# Side-chain replacements in a nanobody against a sulfur carrier protein

The target was the molybdopterin synthase sulfur carrier subunit from Brockia lithotrophica.

Target sequence: MSASSVRVRLFSAVAERVGAREVEVPYREGITVGEIRSALAERYPEARDLWEVSAFAVDEAYASDEDPVSPGSLVAVIPPVSGG

Starting nanobody, numbered sequentially along the chain: QVQLQESGGGLVQAGGSLRLSCKASGISVSRYLMTWYRQAPGKERELVALILGGGYTYTVDSVKGRFTISRDNVQNTVYLEMNNLKPEDTAVYYCNALSLRTGDDYWGQGTQVTVSS

None of these binders was made or assayed, and all structures and binding effects are computed predictions.

(1) The first variant replaced L with M at position 52 in CDR2 and T with K at position 102 in CDR3. In the starting design, the initial baseline, L52 rested against target A57 and E60, while T102 grazed target R7. When modeled, the pair appeared to impair binding and was dropped. No reliable pose emerged, and the effects of the two replacements could not be separated.

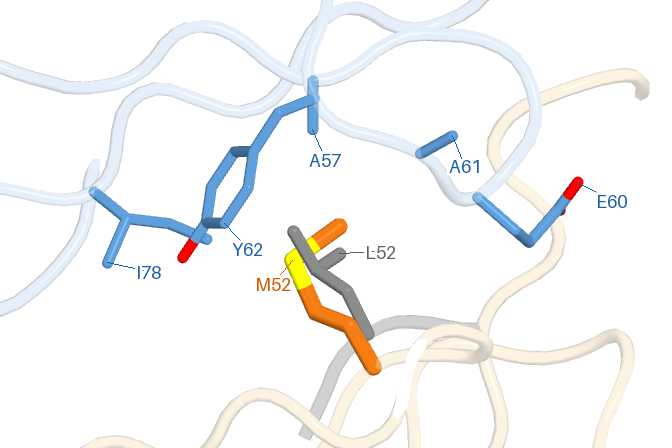
L to M at position 52, with the old side chain in gray, the new one in orange, and target A57, E60, A61, Y62 and I78 in blue. Throughout, dashed lines are the polar contacts of just the one model drawn; the text counts only contacts that most of the models share.

(2) Replacing G with Y at position 53 altered a CDR2 residue whose backbone hydrogen-bonded to that of target E60. With tyrosine, the nanobody was predicted to bind less avidly, so glycine stayed. The variant could not be placed with confidence. This close approach of two backbones may have suited a small, flexible residue.

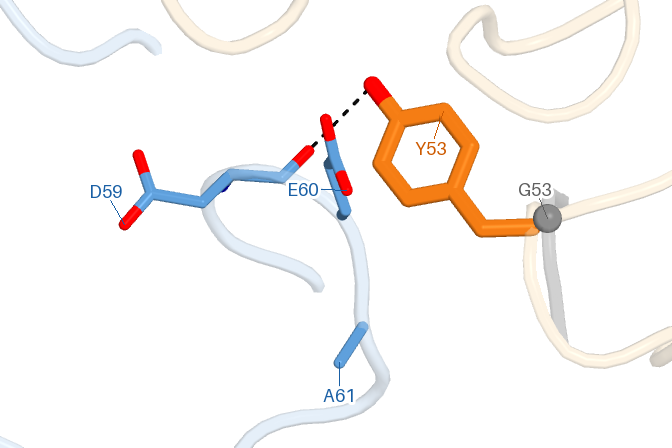
G to Y at position 53, near target D59, E60 and A61.

(3) In CDR1, L to Y at position 33 changed a side chain that lay against target F11. Carrying tyrosine, the variant was expected to be a much weaker binder than the baseline and was discarded. Its pose was uncertain, but a rigid aromatic ring may have fitted poorly beside F11.

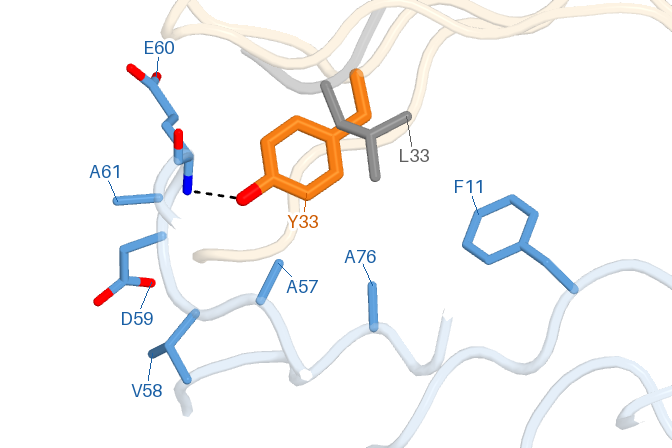
L to Y at position 33, with target residues including F11, A57, E60 and A76.

(4) The replacement of L with V at position 50 shortened a CDR2 side chain in contact with target I78. The resulting nanobody was computed to be a far looser binder, and leucine was retained. No dependable pose was obtained. Valine is also hydrophobic, so its shorter reach or its branching near the backbone was a plausible cause.

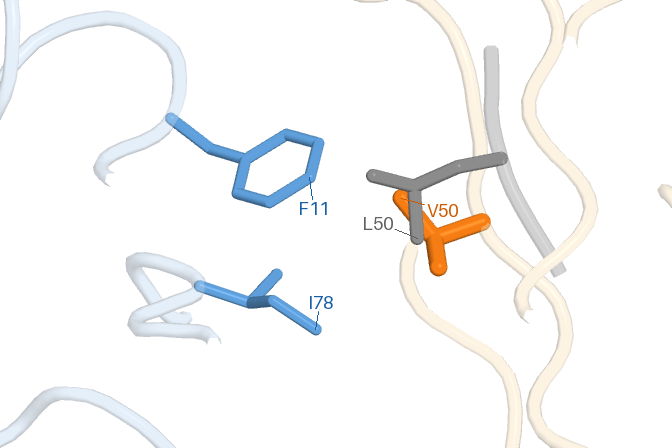
L to V at position 50, beside target F11 and I78.

(5) Y to T at position 58 removed a CDR2 ring that lay on target I78 and P79. The predicted grip neither tightened nor loosened appreciably, and the baseline stood. Threonine only brushed I78, suggesting that the ring's contacts contributed little net benefit.

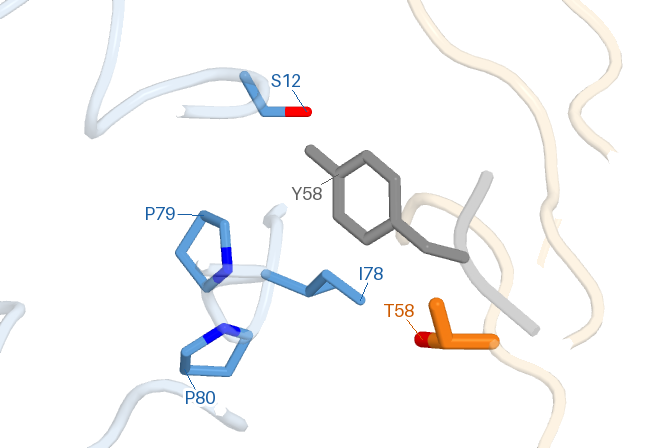
Y to T at position 58, with target S12, I78, P79 and P80.

(6) L to H at position 100 altered a CDR3 residue nestled among target A57, V58, E60, L74 and A76, with its backbone hydrogen-bonded to E60 and L74. When histidine was introduced, modeled binding weakened greatly, so leucine stayed. The variant had no well-defined pose. A polar ring was probably ill suited to this largely hydrophobic patch.

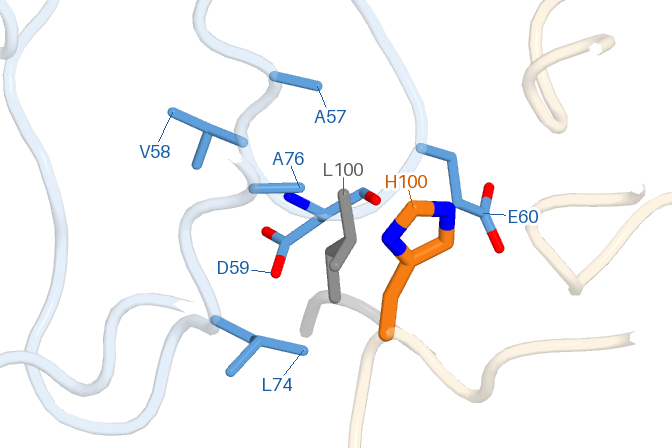
L to H at position 100, among target A57, V58, D59, E60, L74 and A76.

(7) G to D at position 54 added a side chain where CDR2 had only skimmed target E60. In the model, this appeared to enhance binding, and the variant became the baseline. D54 formed a main-chain hydrogen bond with the backbone of target E60, leaned on A61 and hydrogen-bonded to the backbone of Y62. Aspartate readily accepts hydrogen bonds from backbone amides, which probably helped fasten CDR2 to this target loop.

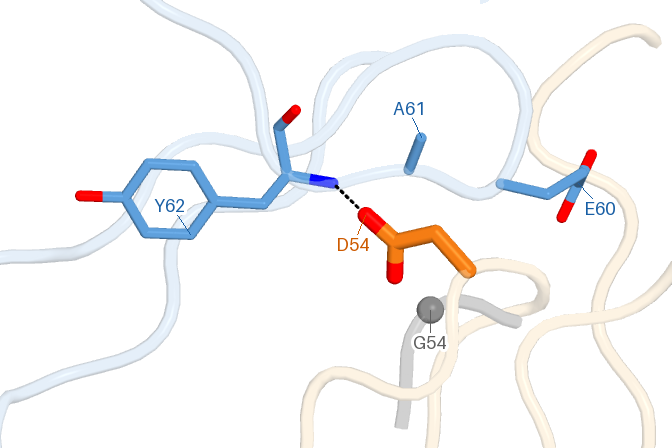
G to D at position 54, alongside target E60, A61 and Y62.

(8) D to F at position 54 was combined with S to P at position 99. D54 had engaged target E60, A61 and Y62, whereas S99 lightly touched target E60 and L74. With both replacements, the nanobody was expected to bind far less avidly, and neither was kept. No trustworthy pose was found. Loss of the aspartate's hydrogen bonding, strain from proline beside binder L100, or both could have been responsible.

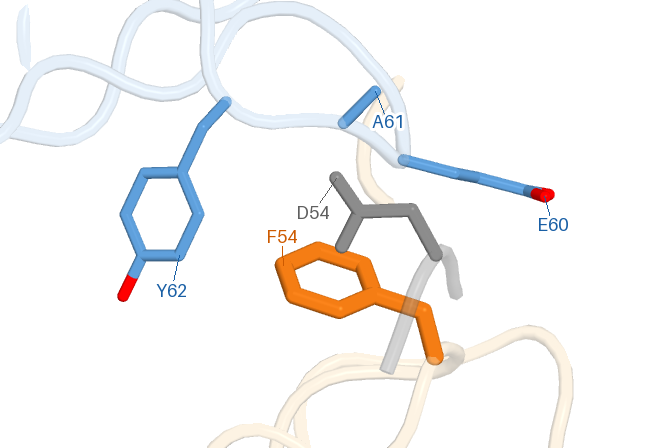
D to F at position 54, alongside target E60, A61 and Y62.

(9) T to I at position 57 changed a CDR2 residue with no persistent target contact. Carrying isoleucine, the variant was predicted to be a stronger binder and became the baseline, with D54 retained. I57 also made no lasting contact, but binder framework residue D61 gained a hydrogen bond to target S82. The benefit may have been indirect, perhaps through the seating of the neighboring binder strand.

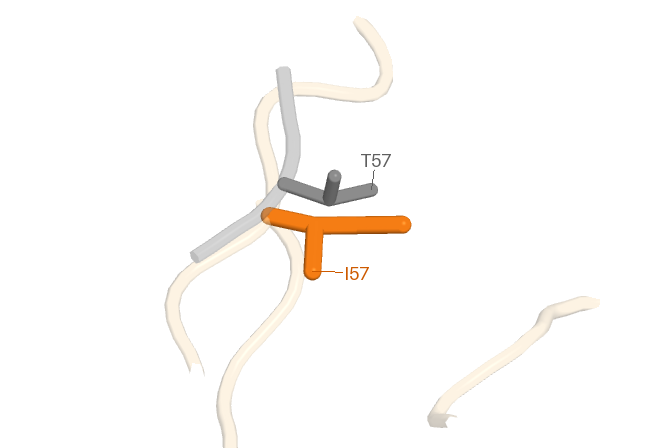
T to I at position 57, with no target residue close enough to be drawn.

(10) L to F at position 33 was paired with S to Y at position 99. L33 had contacted target F11, and S99 had grazed target E60 and L74. The resulting nanobody was computed to be a looser binder and was set aside. F33 reached target F11, A76 and I78, and Y99 brushed E60, but binder L50 lost F11, and binder L100 lost its packing and hydrogen bond with E60. Either larger ring may have displaced useful neighbors.

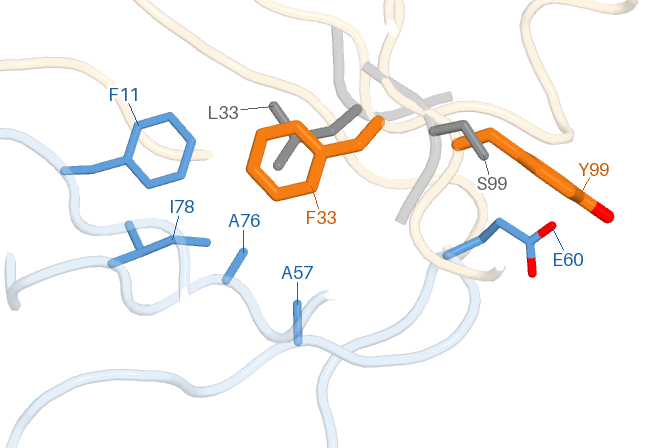
L to F at position 33 and S to Y at position 99, with target F11, A57, E60, A76 and I78.

(11) D to P at position 54 replaced the aspartate that engaged target E60, A61 and Y62. The variant's predicted grip loosened, and aspartate remained. Proline made no stable contact, and the pose shifted: binder L47 and L50 left target F11, and L50 left I78, while binder L98 and L100 met F11 and L100 reached I78. Proline has neither a backbone amide hydrogen nor a polar side chain, so it probably could not sustain the hydrogen bonding.

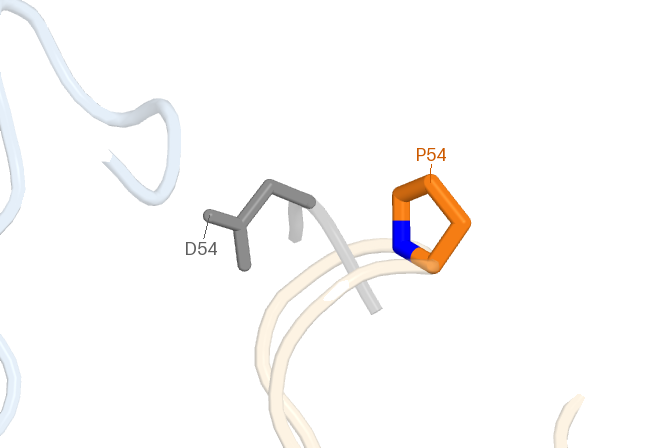
D to P at position 54, with the old binder laid onto the new pose and no target residue near enough to be drawn.

(12) D to A at position 54 was combined with Y to T at position 58. D54 had held target E60, A61 and Y62, while Y58 in this baseline hydrogen-bonded to target S12 and lay against S12, I78, P79 and V81. When both were introduced, modeled binding weakened, and the baseline stood.

A54 had no steady partner, and T58 retained only target I78. Binder L50 lost target F11, L52 lost A57, and G53 lost its bond to E60. New contacts, including a salt bridge from binder R31 to target E60 and packing of binder V60 against target S82, did not compensate. Because threonine alone had been neutral in an earlier baseline, losing aspartate was the likelier cause.

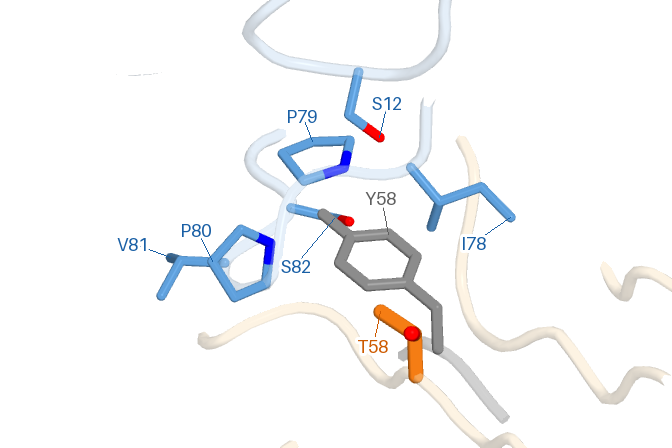
Y to T at position 58, with target S12, I78, P79, P80, V81 and S82.

(13) G to N at position 53 placed a polar side chain on the residue bonded to the backbone of target E60. In the model, this appeared to impair binding severely, and it was rejected. N53 kept that bond and pressed against E60, but binder D54 lost its own backbone bond to E60. Asparagine may have disturbed a loop conformation that glycine allowed.

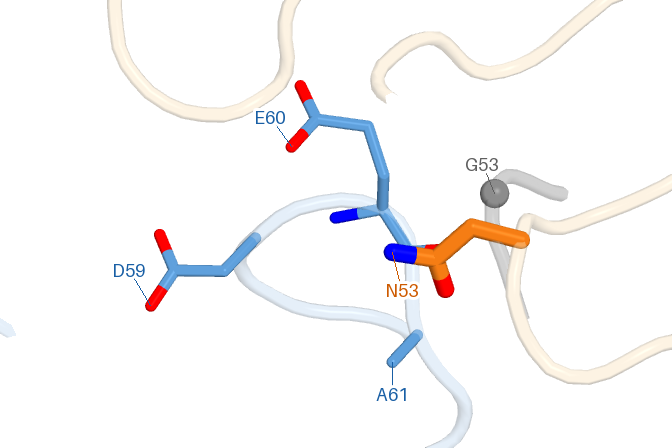
G to N at position 53, near target D59, E60 and A61.

(14) G to D at position 53 gave the same backbone partner of target E60 an acidic side chain. With aspartate, the nanobody was predicted to bind less avidly, and glycine stayed. D53 preserved the hydrogen bond and added packing against E60, so contacts did not explain the decline. Charge repulsion was possible, but the losses with neutral tyrosine and asparagine pointed to a broader preference for glycine.

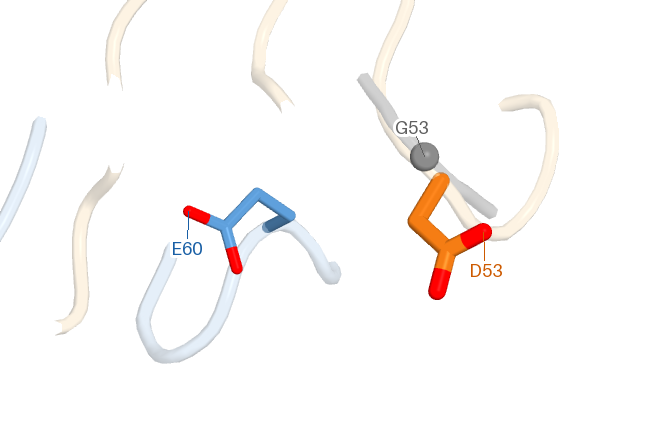
G to D at position 53, beside target E60.

(15) Y to A at position 58 removed the side chain that met target S12, I78, P79 and V81. Carrying alanine, the variant was expected to bind much like the baseline, which was retained. A58 scarcely reached target I78, binder L50 lost target F11, and binder D61 lost its bond to target S82. As with threonine, the ring seemed dispensable despite its broad contact.

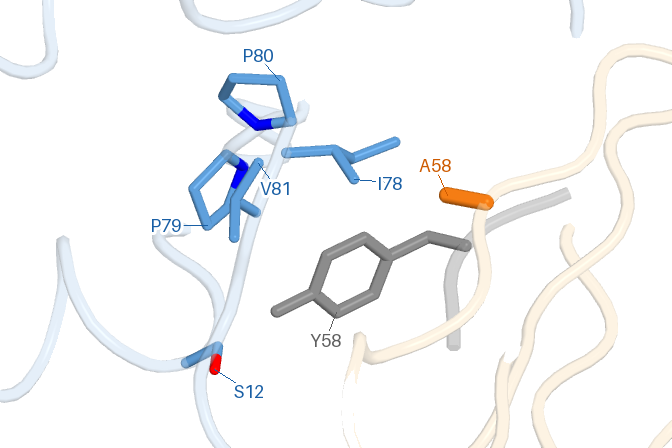
Y to A at position 58, with target S12, I78, P79, P80 and V81.

(16) In CDR3, R to P at position 101 accompanied D to E at position 105. R101, originally salt-bridged to target E60, by now only grazed D59, E60, G72 and S73, and D105 had no consistent target contact. The resulting nanobody was computed to be a tighter binder and became the baseline. P101 settled against target D59 and E60, and E105 formed a salt bridge with target R9. Proline may have stiffened the loop, and glutamate's extra methylene may have supplied reach, but neither replacement was examined alone.

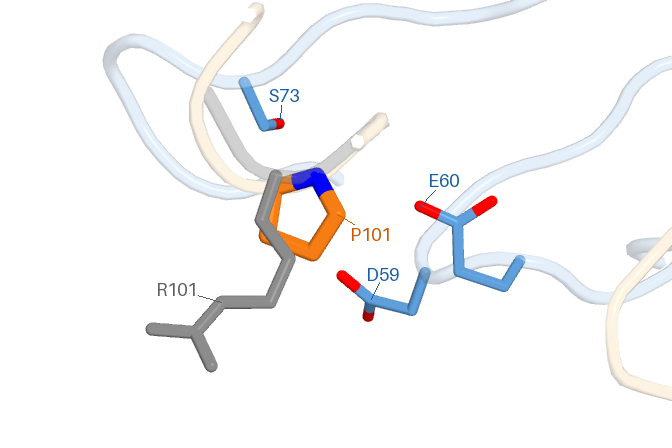
R to P at position 101, near target D59, E60 and S73.

(17) L to M at position 52, this time alone, changed the residue resting on target A57, E60 and A61. The predicted grip loosened sharply, and leucine was kept. The nanobody adopted a different pose, with M52 against target Y62. Branched leucine probably fitted the surface over the two alanines better than the longer, more flexible methionine.

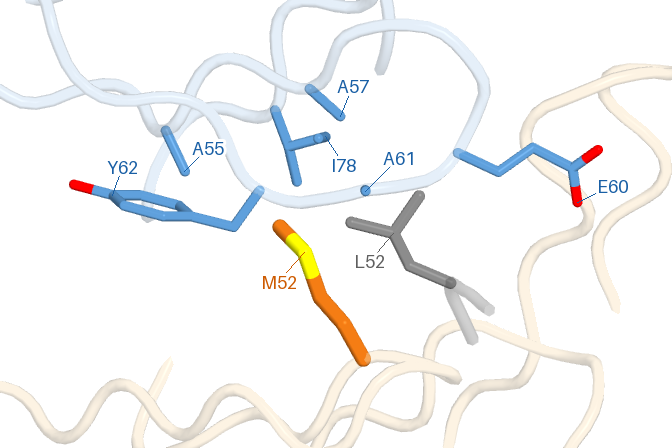
L to M at position 52, with target A55, A57, E60, A61, Y62 and I78.

The best design was variant 16, which carried G to D at position 54, T to I at position 57, R to P at position 101 and D to E at position 105. It was predicted to bind far better than the starting nanobody, although confidence in its modeled interface was moderate.

Final sequence: QVQLQESGGGLVQAGGSLRLSCKASGISVSRYLMTWYRQAPGKERELVALILGDGYIYTVDSVKGRFTISRDNVQNTVYLEMNNLKPEDTAVYYCNALSLPTGDEYWGQGTQVTVSS

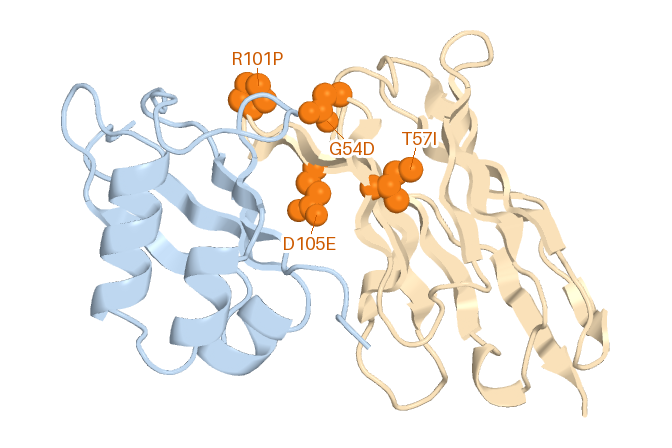
The whole final complex, with the target in pale blue, the binder in pale orange and the side chains that differ from the start as orange spheres.

Overall, the predictions favored a binder with leucines covering the target's hydrophobic face: L33 on target F11, L50 on F11 and I78, L52 on A57 and A61, and L100 among A57, V58, L74 and A76. Along the target loop from E60 to Y62, they favored glycine at binder position 53 and a hydrogen-bonding aspartate at 54. They also preferred isoleucine at binder position 57 and, as a pair, proline at 101 and glutamate at 105, the latter facing target R9. Binder position 58 tolerated smaller side chains. The predictions argued against aromatic rings at binder position 33, valine at 50, methionine at 52, histidine at 100, adding a side chain at 53 and giving up the aspartate at 54.